Engineer: A methionine sits midway along a helical patch on our target, the phage gp6-like head-tail connector protein. A 94-residue minibinder faces that patch.

The target sequence is: MNETVFVNEYKARFRIFHSSEDEDIGKQLESGFSDIKSIIGEFNPNVYEKGKELVYERTRYLRNEALEYFYTNFQTMIMDASIDLAGDSIAD

The starting binder is: SYADSLARLRRFVKLGMEAVVAQVDADTTDEETEKLVEAMKEAGEEDIDEHVDDEEDVKKLKAILLEWAERYLAKVLEQAKKRRAKKAAREALQ

Structure prediction before any mutation:
């Protein structure tokens, strides 16, 4: 998720008005994407909004030096996403 | 810590869902599915009791596990209904 579209969407959502950290944000989004996939399963962030939102919120917590609180605060959303993705696997 | 216990529960739940995917097929009844998810919830409760010392944490984690069991069962039963409808449609074409 280090593509310009995701970096720009992240910045717009969290009101970052400069480009000086774009490379760092892209790396943090890519790392967060890998972590969230390891927890909830594989997903396409252009299709599955809940997974994309988890990556953005994780990145926000990371950038505020609060990553240790993300998993507890988002446990319900993480579980919902896990059930969504696991249930769809059964259907196929 | 609670954070560590929650991470452990997430891993347990993920493994439980993988086990359900491996065992449930078009011939599995809704009753069999209910028993499987219930058995995994019960195993998760035992795991929490075994590894979590704080009583308040036990209550929180068991509440999460219960919510998982209810929502996951509903999802699996919905998918089973879709599989049965697909099978019936194929058989009607034969």
């Amino acid at each position: 998720m280090n593509e310009t579209v995701f970096v720009n969407e992240y910045k717009a959502r969290f009101r970052i008005f400069h480009s000086s950290e774009d490379e760092d944000i892209g790396k943090q989004l890519e790392s967060g994407f890998s972590d969230i996939k390891s927890i909830i399963g594989e997903f396409n962030p252009n299709v599955y909004e809940k997974g994309k939102e988890l990556v953005y919120e994780r990145t926000r917590y990371l950038r505020n030096e609060a990553l240790e609180y993300f998993y507890t605060n988002f446990q319900t959303m993480i579980m919902d996403a896990s059930i969504d993705l696991a249930g769809d696997s059964i259907a196929d | 810590s609670y954070a560590d216990s929650l991470a452990r529960l997430r891993r347990f739940v993920k493994l439980g869902m993988e086990a359900v995917v491996a065992q449930v097929d078009a011939d599995t009844t809704d009753e069999e599915t209910e028993k499987l998810v219930e058995a995994m919830k019960e195993a998760g409760e035992e795991d929490i009791d075994e590894h979590v010392d704080d009583e308040e944490d036990v209550k929180k984690l068991k509440a999460i596990l219960l919510e998982w069991a209810e929502r996951y069962l509903a999802k699996v039963l919905e998918q089973a209904k879709k599989r049965r409808a697909k099978k019936a449609a194929r058989e009607a074409l034969q």

How do they meet?

Analyst: Binder helices 1 and 3 lie along the target from Y71 to I90, a stretch that includes that methionine, M79. Every structure and effect here is a model's prediction, plausible but unconfirmed by experiment. Each step mutates the template, meaning the best design so far, and is compared with it.

Engineer: Binder Y2, on helix 1, only grazes target T72. What does Y2->A do?

Analyst: It is predicted to impair binding greatly, and no reliable bound arrangement emerges. So faint a contact doesn't explain the loss, though the ring may support the binder's own structure.

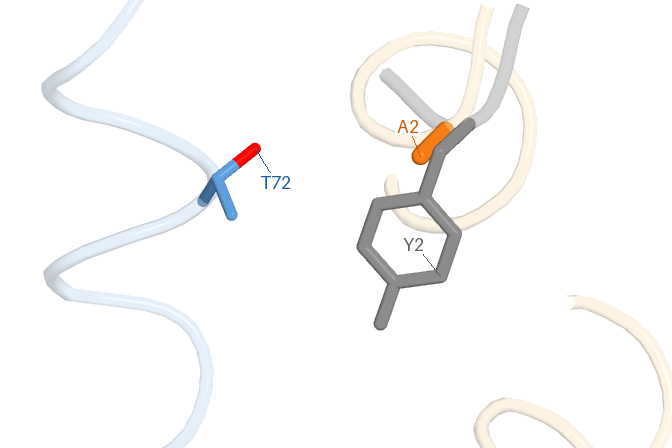
Y2->A is overlaid on the template's pose near target T72, with the old side chain gray, the new one orange and target residues blue. Here and below, any dashes link polar atoms that lie close in one sampled model; the discussion ignores those that don't recur across predictions.

Engineer: What about Y2->N with K14->I? On helix 1, Y2 brushes target T72, and K14 brushes target S38 and I39.

Analyst: By the model, this variant is far less likely to bind, and its placement is uncertain. Losing the tyrosine could be enough, so K14->I can't be judged separately.

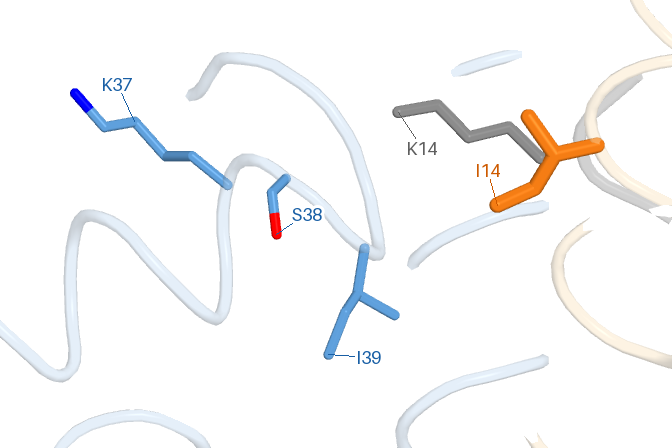
K14->I is overlaid on the template's pose beside target K37, S38 and I39.

Engineer: And Y2->Q with W68->I? That tryptophan, on helix 3, rests against target M79 and I83.

Analyst: Predicted binding is again severely impaired, with no dependable pose. Isoleucine offers less nonpolar surface, but every variant lacking binder Y2 has fared badly, so the blame can't be pinned on position 68.

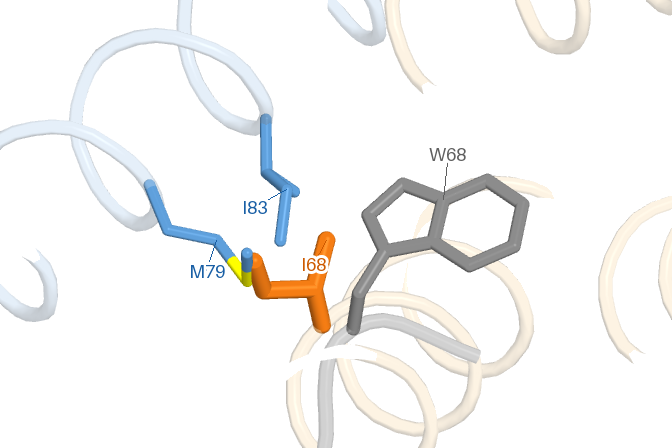
W68->I is overlaid on the template's pose beside target M79 and I83.

Engineer: Binder M17, in helix 1, lies against target S82, I83 and A86. How does M17->I fare?

Analyst: The model makes it much less likely to bind and can't place it with confidence. Isoleucine is shorter and branches near the backbone, so it probably lacks methionine's flexible reach.

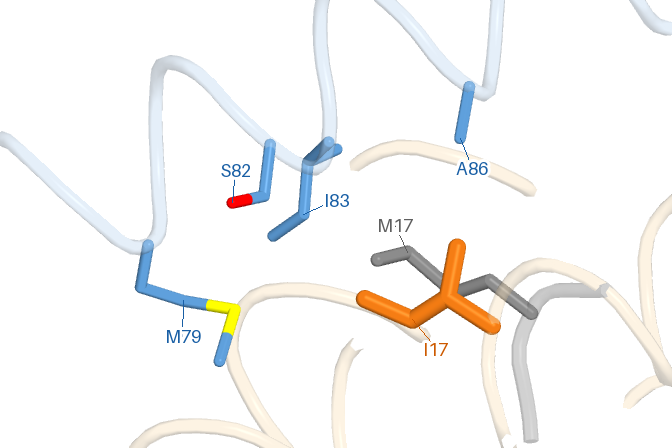
M17->I is shown with target M79, S82, I83 and A86.

Engineer: On helix 3, Q79 skims target G87, D88, I90 and A91. What happens with Q79->Y?

Analyst: That mutation is predicted to impair binding. There is no trustworthy pose to interpret, though a rigid ring may be too bulky beside the end of the target helix.

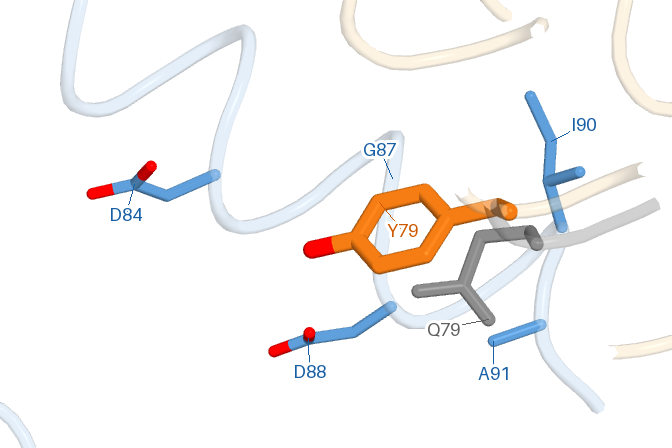
Q79->Y is shown with target D84, G87, D88, I90 and A91.

Engineer: Take I64->V with Y72->M, both on helix 3. The isoleucine contacts target Q75, and the tyrosine target I83.

Analyst: The pair is less likely to bind, by the model. Both replacements hardly reach those partners. Binder W68 picks up target Q75, but binder R10 loses target Y71 and binder M17 loses target S82. Smaller side chains plausibly loosen the packing, though neither mutation is isolated.

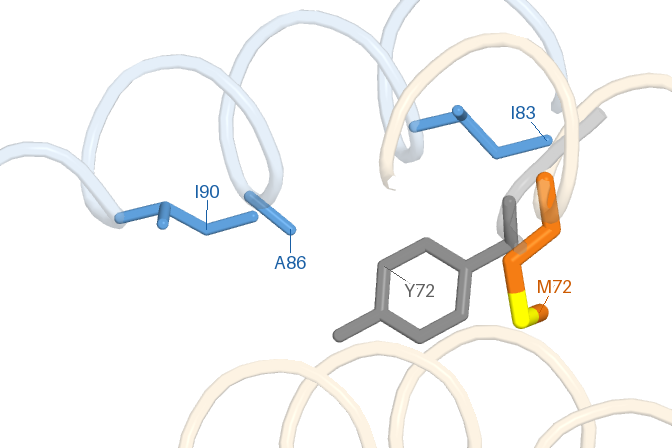
Y72->M is shown with target I83, A86 and I90.

Engineer: What does W68->Y do, where the tryptophan covers target M79 and I83?

Analyst: It is predicted to improve binding greatly, and this variant replaces the starting design as the template. Binder Y68 stays on target M79 and hydrogen-bonds to target Q75, which also bonds to binder R10. Binder K14 and R71 settle against target S38 and I83 respectively, while binder M17 leaves target S82 and I83. The smaller ring may let the helices seat better, with its hydroxyl perhaps helping in this setting.

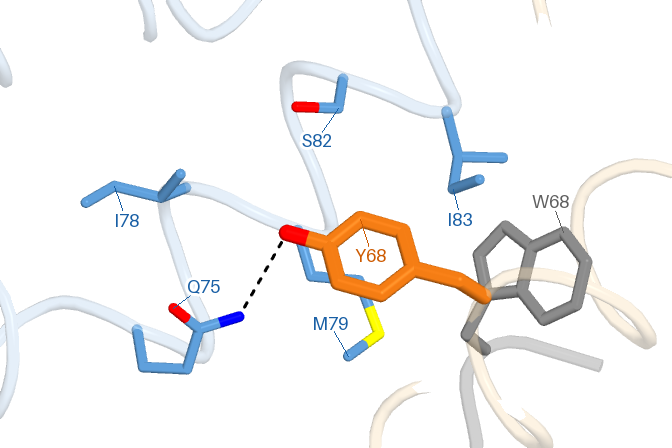
W68->Y is shown with target Q75, I78, M79, S82 and I83.

Engineer: Binder R83, far along helix 3, now leans on target D92. What about R83->L?

Analyst: Predicted binding is essentially unchanged, so the template keeps arginine. Leucine only grazes target I90 and A91. Elsewhere, binder M17 and Y68 regain target I83 as binder R71 loses it, among other shifts that may cancel. The charge seems dispensable here.

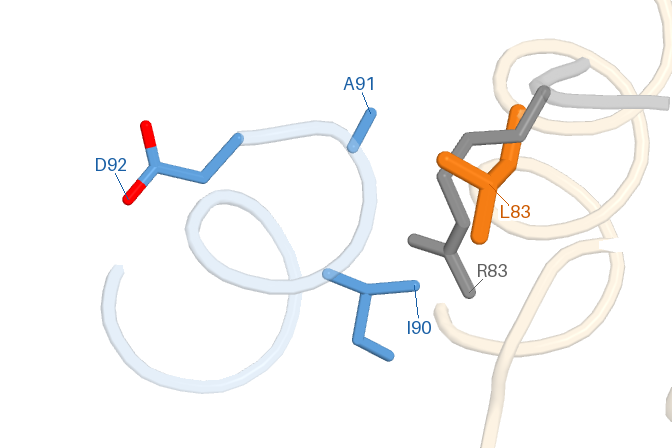
R83->L is shown with target I90, A91 and D92.

Engineer: Consider Y68->I with R71->K. On helix 3, Y68 bonds to target Q75 and touches M79, while R71 meets target I83 and forms a salt bridge with target D80.

Analyst: Together they leave the design far less likely to bind, by the model, and without a settled pose. Isoleucine can't make that hydrogen bond, and lysine lacks arginine's broad, flat tip. Either change, or their combination, could be responsible.

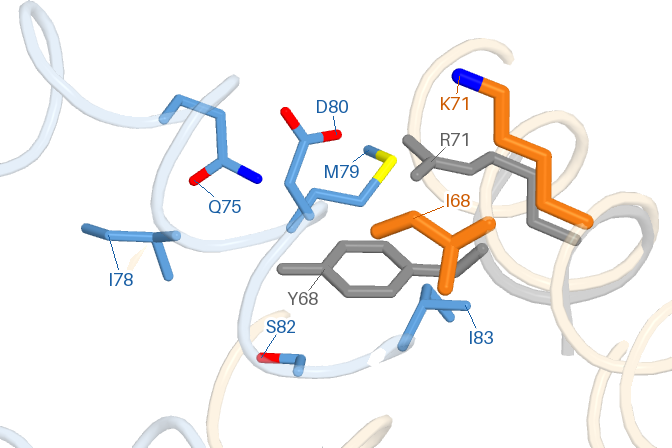
Y68->I and R71->K are overlaid on the template's pose near target Q75, M79, D80 and I83.

Engineer: How about R10->F with A80->L? On helix 1, R10 touches target Y71 and bonds to target Q75. On helix 3, A80 has no consistent partner.

Analyst: This step is predicted to improve binding, and both mutations enter the template. Binder F10 nestles among target I39, Y71, Q75 and I78, and binder L80 reaches target I90. Binder A3 gains target E68, binder L6 moves from target Q75 to Y71 and T72, and binder Y68 loses its hydrogen bond. Covering more nonpolar surface probably outweighs the lost polar bonds, but the credit can't be divided.

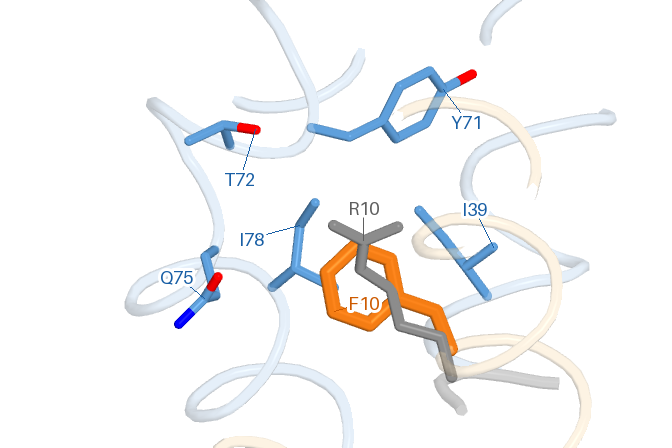
R10->F is shown with target I39, Y71, T72, Q75 and I78.

Engineer: Suppose F10->A, in that same cluster, comes with E67->F, where the helix 3 glutamate lies against target M79.

Analyst: A large impairment of binding is predicted. Alanine scarcely reaches target I39 and I78, and binder F67 simply keeps the target M79 contact. Binder R11 gains a salt bridge to target D35, but binder V21 and V24 lose target A86 and I90 respectively. Emptying the hydrophobic pocket is the likeliest cause, although E67->F may contribute.

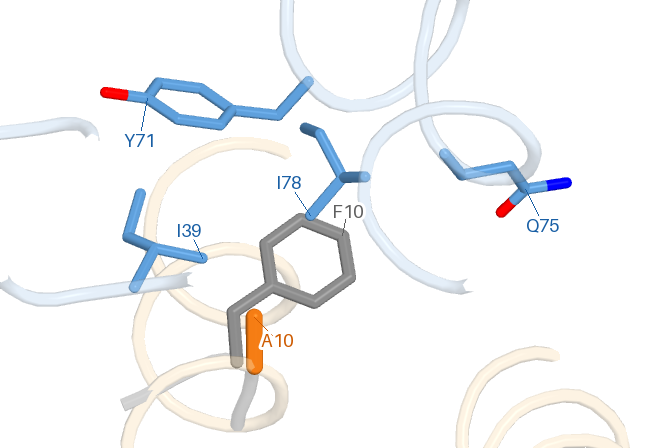
F10->A is shown with target I39, Y71, Q75 and I78.

Engineer: And Y68->I alone? In this template the tyrosine rests on target M79 and I83.

Analyst: The model finds it about as likely to bind, and tyrosine stays. Isoleucine holds on to target M79, binder K75 gains a salt bridge to target D84, and binder F10 loses target Y71. With the hydrogen bond already gone, nonpolar contact may be all position 68 needs. The template has changed, so this doesn't prove that R71->K caused the earlier loss.

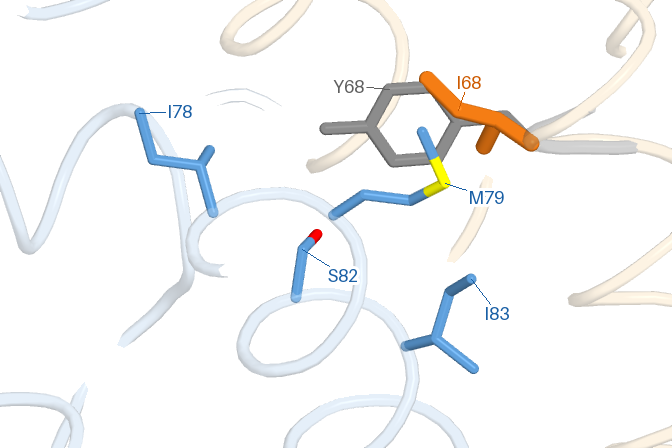
Y68->I is shown with target I78, M79, S82 and I83.

Engineer: What follows from L6->Q with K14->P? On helix 1, L6 meets target Y71 and T72, and K14 stretches along target S38, I39, I40 and G41.

Analyst: Binding becomes much less likely, by the model. Glutamine keeps both partners and adds a hydrogen bond to target T72, but proline retains only target I39. Binder M17, V21 and V24 also lose contacts. Proline's short reach and tendency to disrupt helices make it the main suspect, though it isn't tested alone.

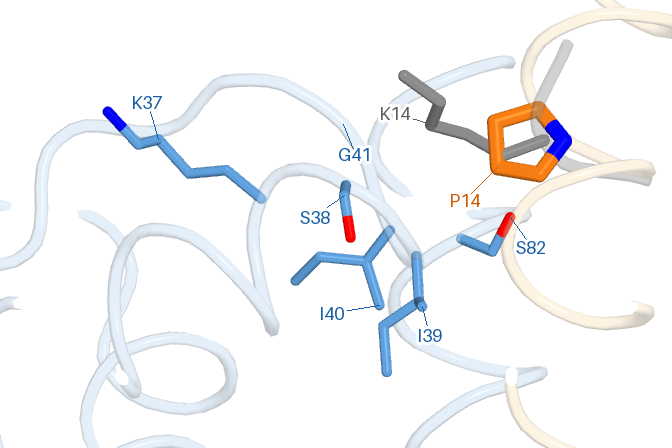
K14->P is shown with target K37, S38, I39, I40, G41 and S82.

Engineer: Take Y72->F with R83->L, on helix 3. The tyrosine contacts target I83, while the arginine now touches target A91 and hydrogen-bonds to the backbone of target I90.

Analyst: The pair is predicted to improve binding, and both are carried forward. Binder F72 only brushes target I83 and A86, and binder L83 target I90 and A91. Binder Q79 gains target A91 and a hydrogen bond to the backbone of target G87, while binder L80 leaves target I90. The new residues' light contacts don't explain the gain, so a shift in seating may. R83->L was neutral earlier, which hints at Y72->F, but that was on another template.

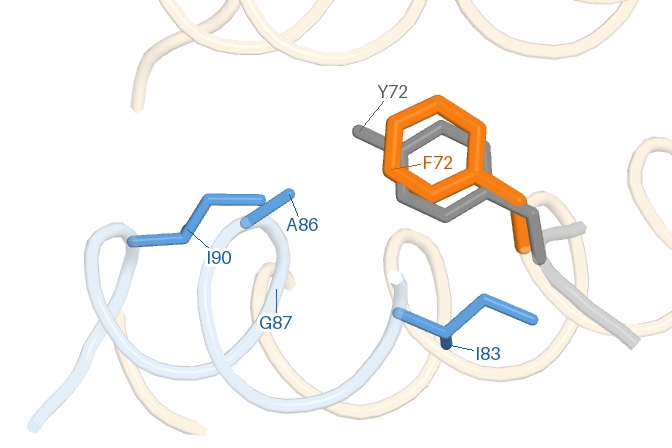
Y72->F is shown with target I83, A86, G87 and I90.

Engineer: Binder R71 lies across target M79 and I83 and pairs with target D80. What does R71->Q do?

Analyst: It makes little difference to predicted binding, and the template keeps arginine. Glutamine retains only target M79, while binder F72 closes onto target I83. The salt bridge seems to add little, perhaps because water competes for those charges.

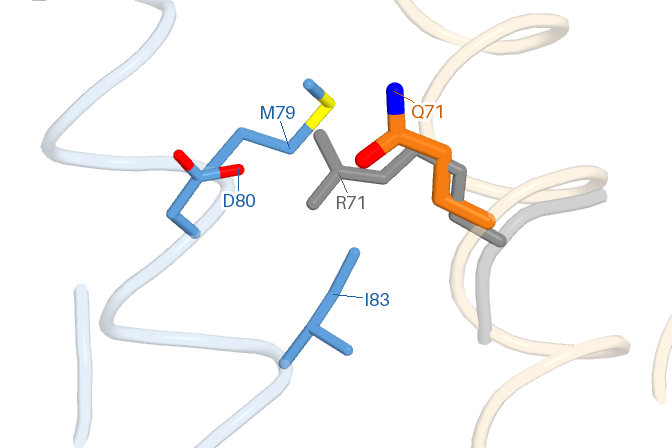
R71->Q is shown with target M79, D80 and I83.

Engineer: What about I64->E with L83->V? On helix 3, I64 sits against target Q75, and L83 skims target I90 and A91.

Analyst: These are predicted to impair binding, so neither is kept. Valine makes firmer contact with target I90 and A91, but glutamate hardly reaches target Q75 and M79, and binder Q79 loses target A91. A charge may suit position 64 poorly, though the two effects aren't separated.

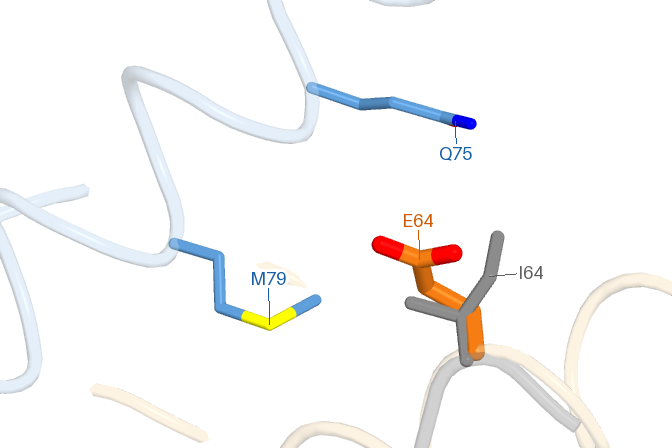
I64->E is shown with target Q75 and M79.

Engineer: Which design ranks highest overall?

Analyst: The one carrying R10->F, W68->Y, Y72->F, A80->L and R83->L. By the model, it is far more likely to bind than the start, and its interface is confidently placed.

Its sequence is: SYADSLARLFRFVKLGMEAVVAQVDADTTDEETEKLVEAMKEAGEEDIDEHVDDEEDVKKLKAILLEYAERFLAKVLEQLKKLRAKKAAREALQ

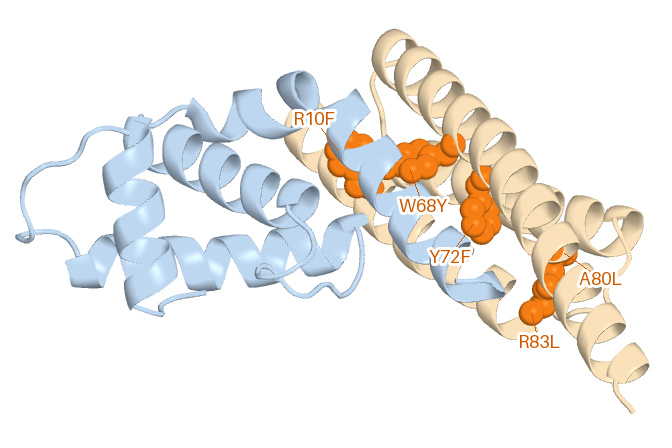
The whole final complex shows the target in pale blue and the binder in pale orange, with side chains that differ from the start as orange spheres.

Engineer: So what does this target want from a binder?

Analyst: The predictions favor two helices covering a mostly nonpolar strip. On binder helix 1, that means phenylalanine at 10 among target I39, Y71 and I78, a long lysine at 14 along target S38 to G41, and flexible methionine at 17 against target S82 and I83. Binder Y2 appears important despite its slight contact.

On helix 3, they favor isoleucine at 64 against target Q75, and tyrosine over tryptophan at 68 against target M79, with isoleucine comparable once binder F10 and L80 are present. They also favor binder F72 and L83 together, and glutamine at 79, which can bond to the target backbone. The salt bridge from binder R71 looks optional.

They disfavor replacing binder Y2, isoleucine at 17 and tyrosine at 79. On the weaker evidence of paired mutations, they also disfavor alanine at 10, proline at 14, and a smaller or charged side chain at 64.